User: A tyrosine stands out among the strands at this site on a LytTr DNA-binding domain-containing protein from Dyadobacter. What does that surface want from a 63-residue minibinder?

Target: MHPKTSSFARMIDISKKIPLRNKGKLEYLPIENVEHIEAARNYSIIHALNGTNWVSSKTLQAFDDLLNPSSQFLRLHRSYLVNLSLIVDCFYENDSFVVLLRNQKKIRVARRHIKRVRSTVMNVNCT

Starting binder: GEIKFDDEAAADLIPRFRRQIAARKAGEPEDEDEEEDMRDILKILRKMAKDNEVAREVLAEAS

Predicted starting complex, target first:
């Protein structure tokens, strides 16, 4: 089965850029410039490293599916998908497991994901 | 930080907000989920209003 890949999905897969249109103008956000993506109801908020936040009609699950093959993003929570290259540490804080980003931001990890997230972060830190 | 809306998201959000405002003005009962949706949509629209005339118009209708 070979379902057709949308132009949105191809731009992410091939060019590693998220195509975003604002007031009719197409912009491309390189995925390496994404800090994290957060679920907001039926929308996603893309937090870019330059401080710009994009509201997208794609769900967080859709971004997870599209970004997963690159192994550059890590799903931490039903609400959070994070740029793996920005994670510098992870630890328990007040009974919550969190990852610490290079910019000092902390993002909570869902309990069911702790083992996988901890393993992934430890592998990055061992190199 | 700056907030931008992908056009598809804006096109979906604004009519949903207008429908919820109209229901409220008509005196229809709202449940807790609808109240939460209204609050979250208002947060988003307030951030949009600098860059989107339709969002400004919708916020004016809500006030």
């Amino acid at each position: 089965m070979h379902p057709k890949t949308s132009s949105f999905a191809r731009m992410i897969d091939i060019s590693k850029k998220i195509p975003l249109r604002n007031k009719g103008k197409l912009e491309y956000l390189p995925i390496e410039n994404v800090e994290h993506i957060e679920a907001a109801r039926n929308y996603s908020i893309i937090h870019a490293l330059n401080g710009t936040n994009w509201v997208s009609s794609k769900t967080l699950q859709a971004f997870d599916d599209l970004l997963n093959p690159s192994s550059q993003f890590l799903r931490l929570h039903r609400s959070y998908l994070v740029n793996l290259s920005l994670i510098v540490d992870c630890f328990y804080e007040n009974d919550s497991f969190v990852v610490l980003l290079r910019n000092q931001k902390k993002i909570r990890v869902a309990r069911r994901h702790i083992k996988r997230v901890r393993s992934t972060v430890m592998n990055v830190n061992c190199t | 930080g700056e907030i931008k809306f992908d056009d598809e998201a804006a096109a979906d959000l604004i009519p949903r907000f207008r429908r919820q405002i109209a229901a409220r003005k008509a005196g229809e009962p709202e449940d807790e989920d609808e109240e939460e949706d209204m609050r979250d949509i208002l947060k988003i629209l307030r951030k949009m209003a600098k860059d989107n005339e339709v969002a400004r118009e919708v916020l004016a209708e809500a006030s």

Advisor: Every structure and outcome here reflects a computed picture of the interface rather than a laboratory measurement. The binder's strand pairs with target N53 and V55, its first helix meets that tyrosine, Y43, and its second faces target R41.

User: The first step combines binder mutations D6→T and D40→V. D6 touches target L20 and hydrogen-bonds to the backbones of R21 and V55, while D40 forms a salt bridge with target R41. What happens?

Advisor: Computed binding goes up, making this the running best. T6 gives up the R21 bond but adds contact with target W54 and S56, and V40 rests against target A40 and R41. Closer nonpolar packing may explain the gain, though neither mutation can be credited alone.

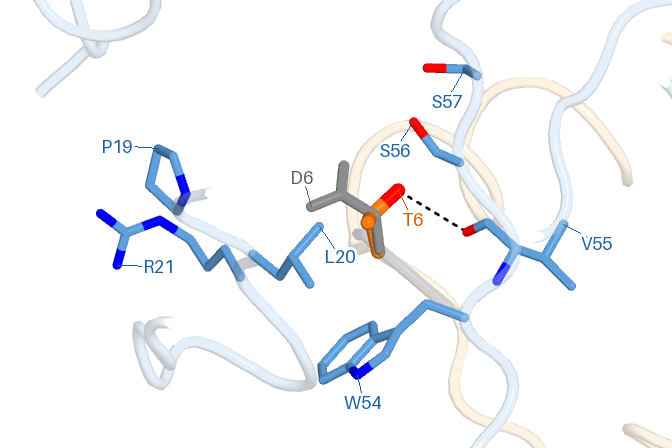
D6→T beside target L20, W54, V55 and S56, with the old side chain gray, the new orange and target residues blue. Throughout, dashed lines are the polar contacts of just the one model drawn; a bond that most other predictions lack is treated as absent in the text.

User: Next come D7→M and V40→L. D7 lies along target R21 to K23 and hydrogen-bonds to the backbones of K23 and G24; V40 touches target A40 and R41.

Advisor: The pair is predicted to be very harmful, and no reliable pose emerges. Methionine cannot reproduce aspartate's bonds to the loop, a plausible cause, but the larger leucine could contribute too.

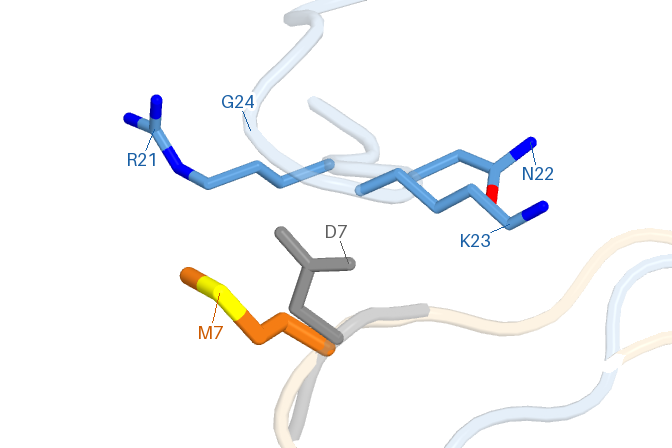
D7→M beside target R21, N22, K23 and G24.

User: What about E2→N? This loop residue shares a backbone hydrogen bond with target N53.

Advisor: It is predicted to be helpful and is kept. N2 makes the same bond, so local contacts don't explain the gain. Elsewhere, binder R16 reaches target N42, and binder E36 replaces D33 in a salt bridge with target R41.

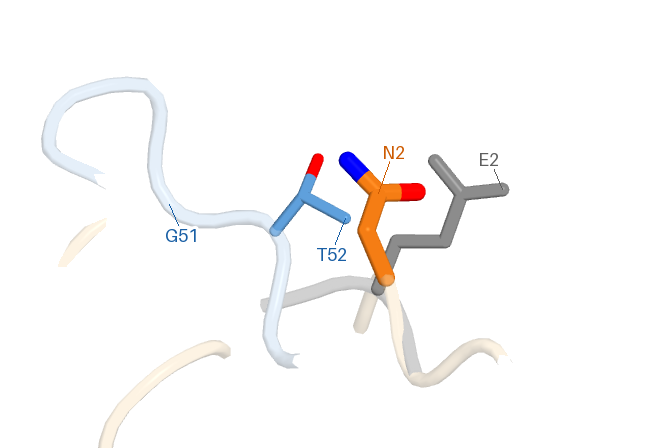
E2→N near target G51 and T52.

User: And D37→L, in the second helix? D37 leans on target R41 and pairs with its charge.

Advisor: Computed binding goes down. Leucine touches target R41 and Y43, but the salt bridge disappears, as does binder E36's. The added nonpolar contact apparently cannot repay that loss.

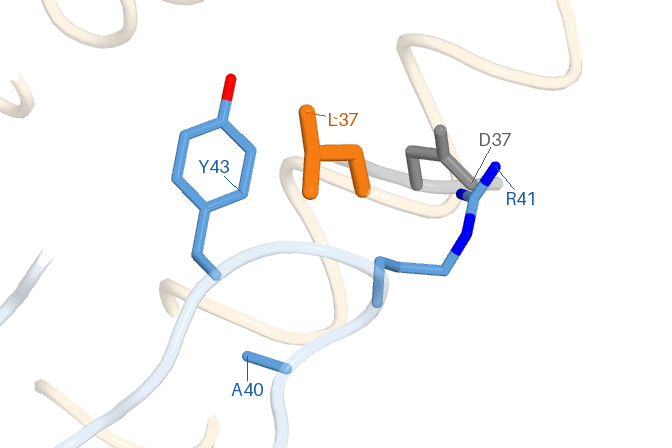
D37→L beside target A40, R41 and Y43.

User: How does N2→R fare, where N2 has only its backbone bond to target N53?

Advisor: This mutation is predicted to be harmful. Arginine keeps that bond and adds a backbone bond to target G51, yet distant contacts with target R41 and N42 are lost. No local cause is evident.

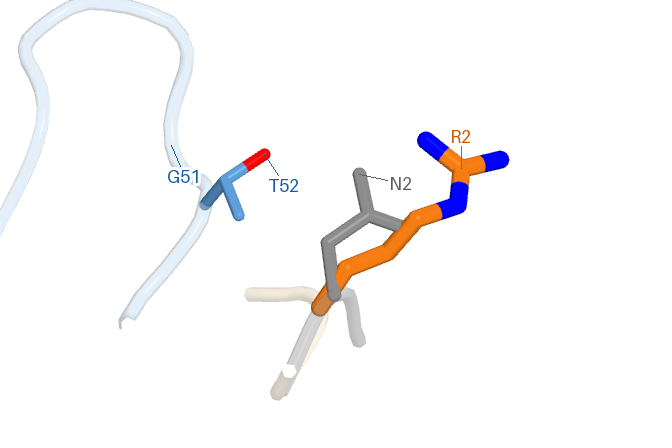
N2→R near target G51 and T52.

User: In the binder's strand, I3 only grazes target N53 and V55. What does I3→M do?

Advisor: Computed binding goes up, and M3 joins the running best. It settles against both residues, probably because its longer, flexible side chain reaches where branched isoleucine cannot. Binder L13 also gains a backbone bond to target Y43, and D33 takes back E36's salt bridge to target R41.

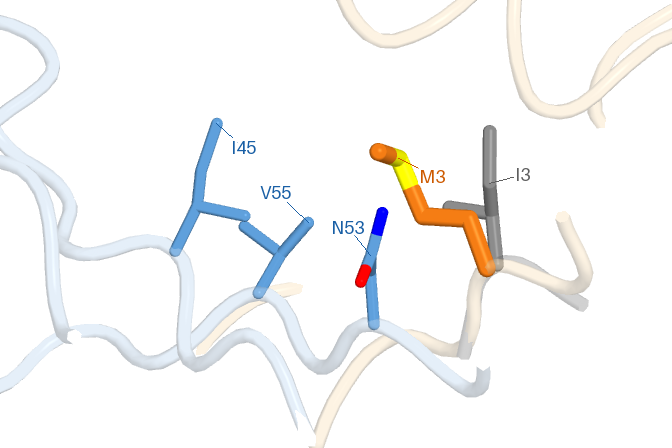
I3→M beside target I45, N53 and V55.

User: The next step pairs E8→K with E36→D. E8 brushes target S57, and E36 lies against target R41.

Advisor: Together they send computed binding sharply down. K8 still only brushes S57, while the shorter D36 scarcely reaches R41. Lost packing or added positive charge near a basic surface could be responsible.

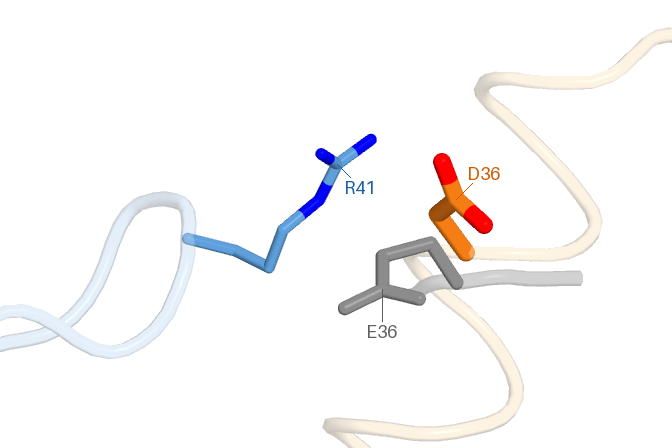
E36→D beside target R41.

User: What if E36→R alone replaces that glutamate resting on target R41?

Advisor: That is predicted to be harmful. R36 still touches R41, but puts two positive charges close together, so repulsion is the likely cost.

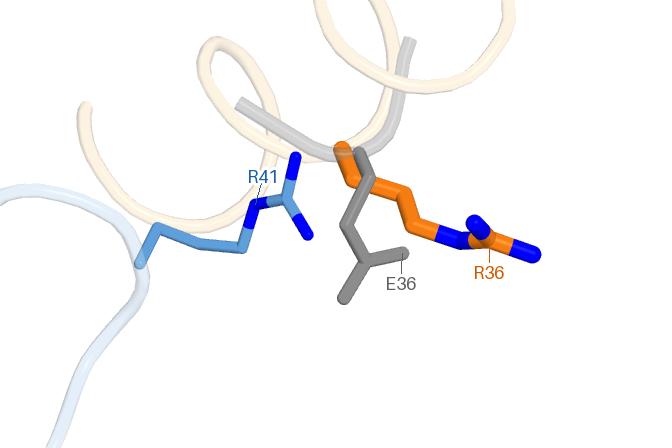
E36→R beside target R41.

User: And E8→G, at the first helix's glancing contact with target S57?

Advisor: It is predicted to be harmless, with about the same result, so the running best keeps E8. Glycine also just skims S57, suggesting that the glutamate side chain contributes little.

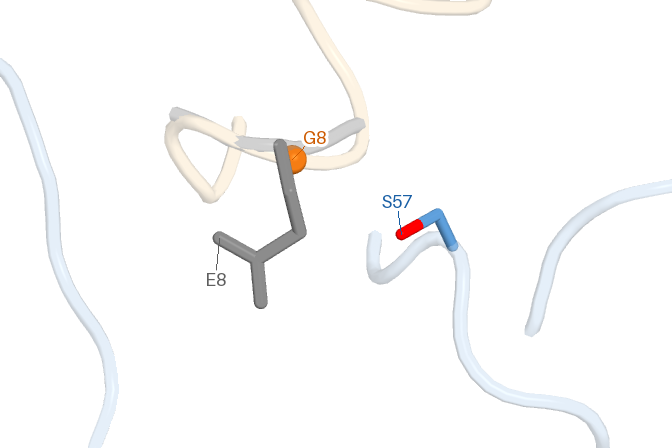
E8→G beside target S57.

User: Farther along that helix, R16 hydrogen-bonds to target Y43. What follows from R16→S?

Advisor: Computed binding goes down a long way. Serine hardly reaches Y43, and binder L13 loses its bond to that tyrosine too. Arginine's length seems necessary to span the gap.

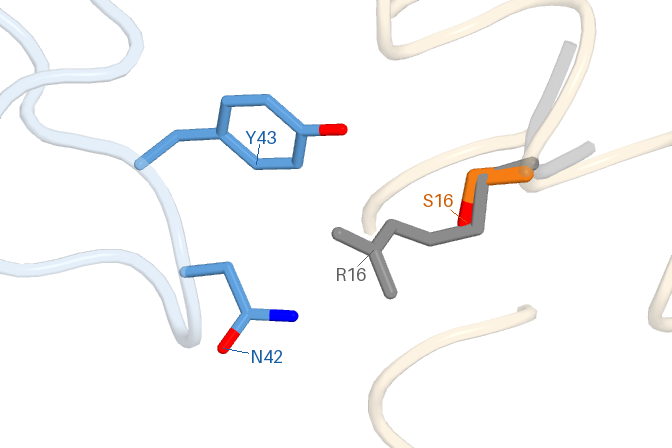
R16→S near target N42 and Y43.

User: Binder D12 both touches and hydrogen-bonds to target Y43. How about D12→Y?

Advisor: The swap is predicted to be very harmful. The new ring contacts Y43, but hydrogen bonds to it from binder positions 12, 13 and 16 all vanish. Its bulk may disturb that polar network.

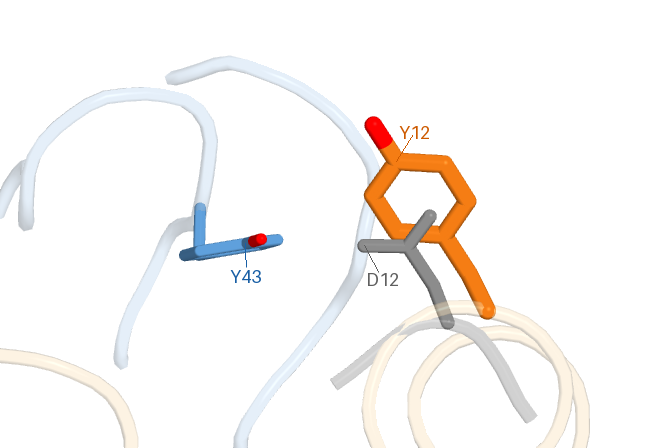
D12→Y beside target Y43.

User: Then A9→D, where the first helix sits against target V55, S56 and S57?

Advisor: Computed binding goes steeply down, with no dependable pose from which to read contacts. Alanine probably occupies a space too tight for a larger, charged group that prefers water.

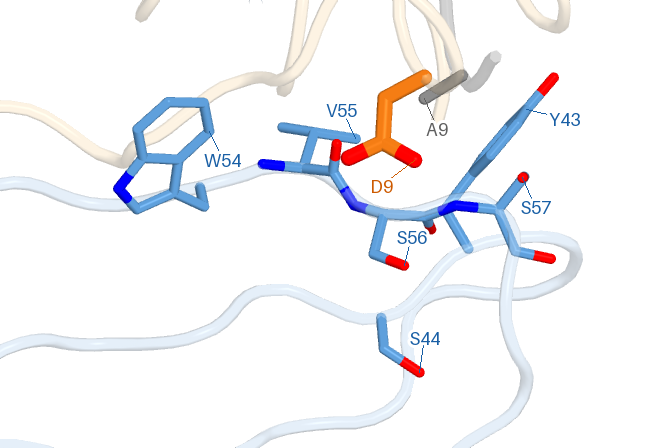
A9→D, laid onto the earlier design's pose, near target Y43, V55, S56 and S57.

User: What does M3→V do to the strand, where M3 covers target N53 and V55?

Advisor: It is predicted to be strongly harmful. Valine makes only faint contact with either, as isoleucine does, supporting the idea that this position needs reach.

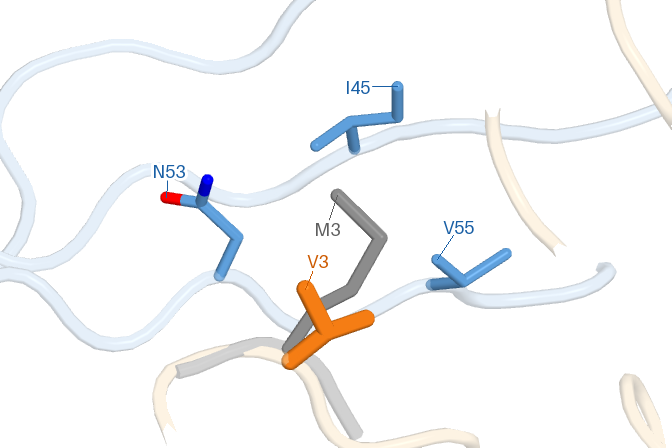
M3→V beside target I45, N53 and V55.

User: Back at the arginine bonded to target Y43, what about R16→L?

Advisor: Computed binding goes far down. Leucine merely grazes target N42, and binder D12 and L13 lose their bonds to Y43. Taken with serine, this suggests that both length and a hydrogen-bonding tip matter.

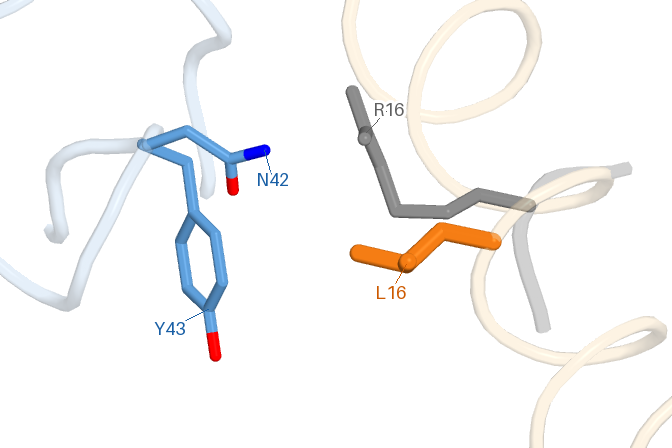
R16→L near target N42 and Y43.

User: In the second helix, V40 nestles against target A40 and R41. How does V40→Y fare?

Advisor: Tyrosine here is predicted to be very harmful. It touches the same residues, but binder D33 loses its salt bridge to R41 and binder I44 leaves target V55. The large ring may push the helix out of place.

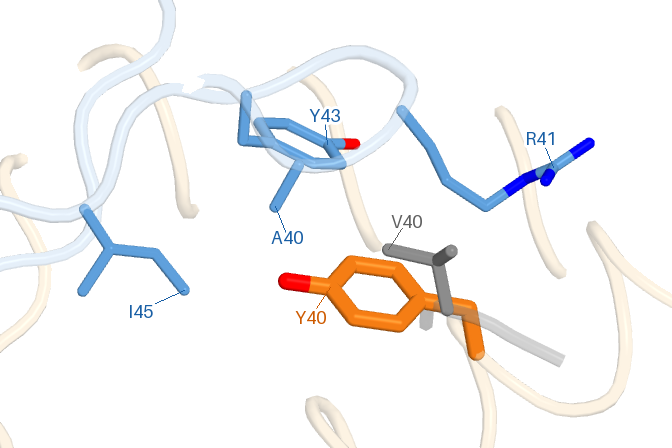
V40→Y beside target A40, R41, Y43 and I45.

User: And D31→T, at a loop position with no lasting target contact?

Advisor: Computed binding goes up, and the mutation is kept. T31 has no lasting contact either, so the interface doesn't explain it; an effect on the binder's own loop is possible.

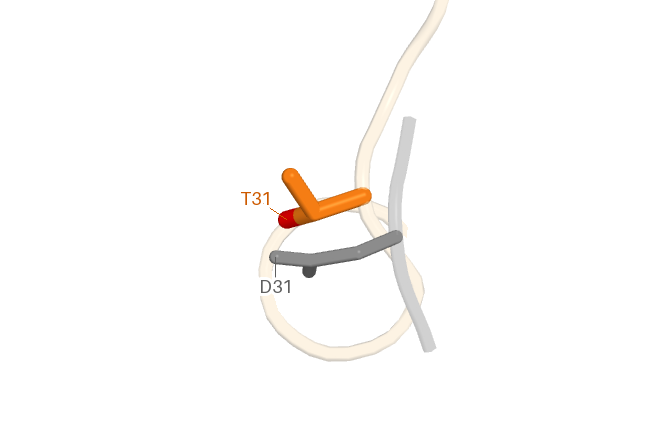
D31→T, with no target residue close enough to be drawn.

User: Which design is best overall?

Advisor: It carries E2→N, I3→M, D6→T, D31→T and D40→V. Its interface is confidently modelled, and its predicted binding is far better than at the start.

Final binder: GNMKFTDEAAADLIPRFRRQIAARKAGEPETEDEEEDMRVILKILRKMAKDNEVAREVLAEAS

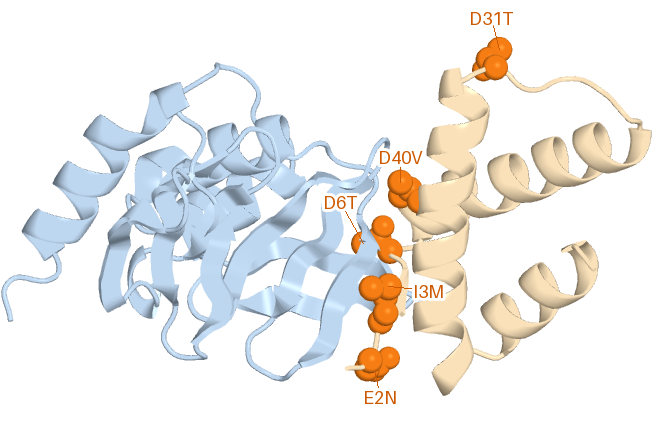
The final complex, with the target pale blue, the binder pale orange and side chains that differ from the start as orange spheres.

User: So what does this target want?

Advisor: The predictions favor a binder strand paired with target N53 and V55, with long, flexible M3 for packing and K4 opposite target E27. Just beyond it, compact T6 meets target L20 and W54, and D7 bonds to the target's K23–G24 loop, though neither is tested alone.

In the first helix, they favor small A9, with polar D12 and long, hydrogen-bonding R16 around target Y43. In the second, they favor acidic D33, E36 and D37 around target R41, beside modestly sized V40.

They disfavor short branched side chains at binder position 3, aspartate at 9, bulky rings at 12 or 40, shorter replacements at 16, and positive charge facing target R41.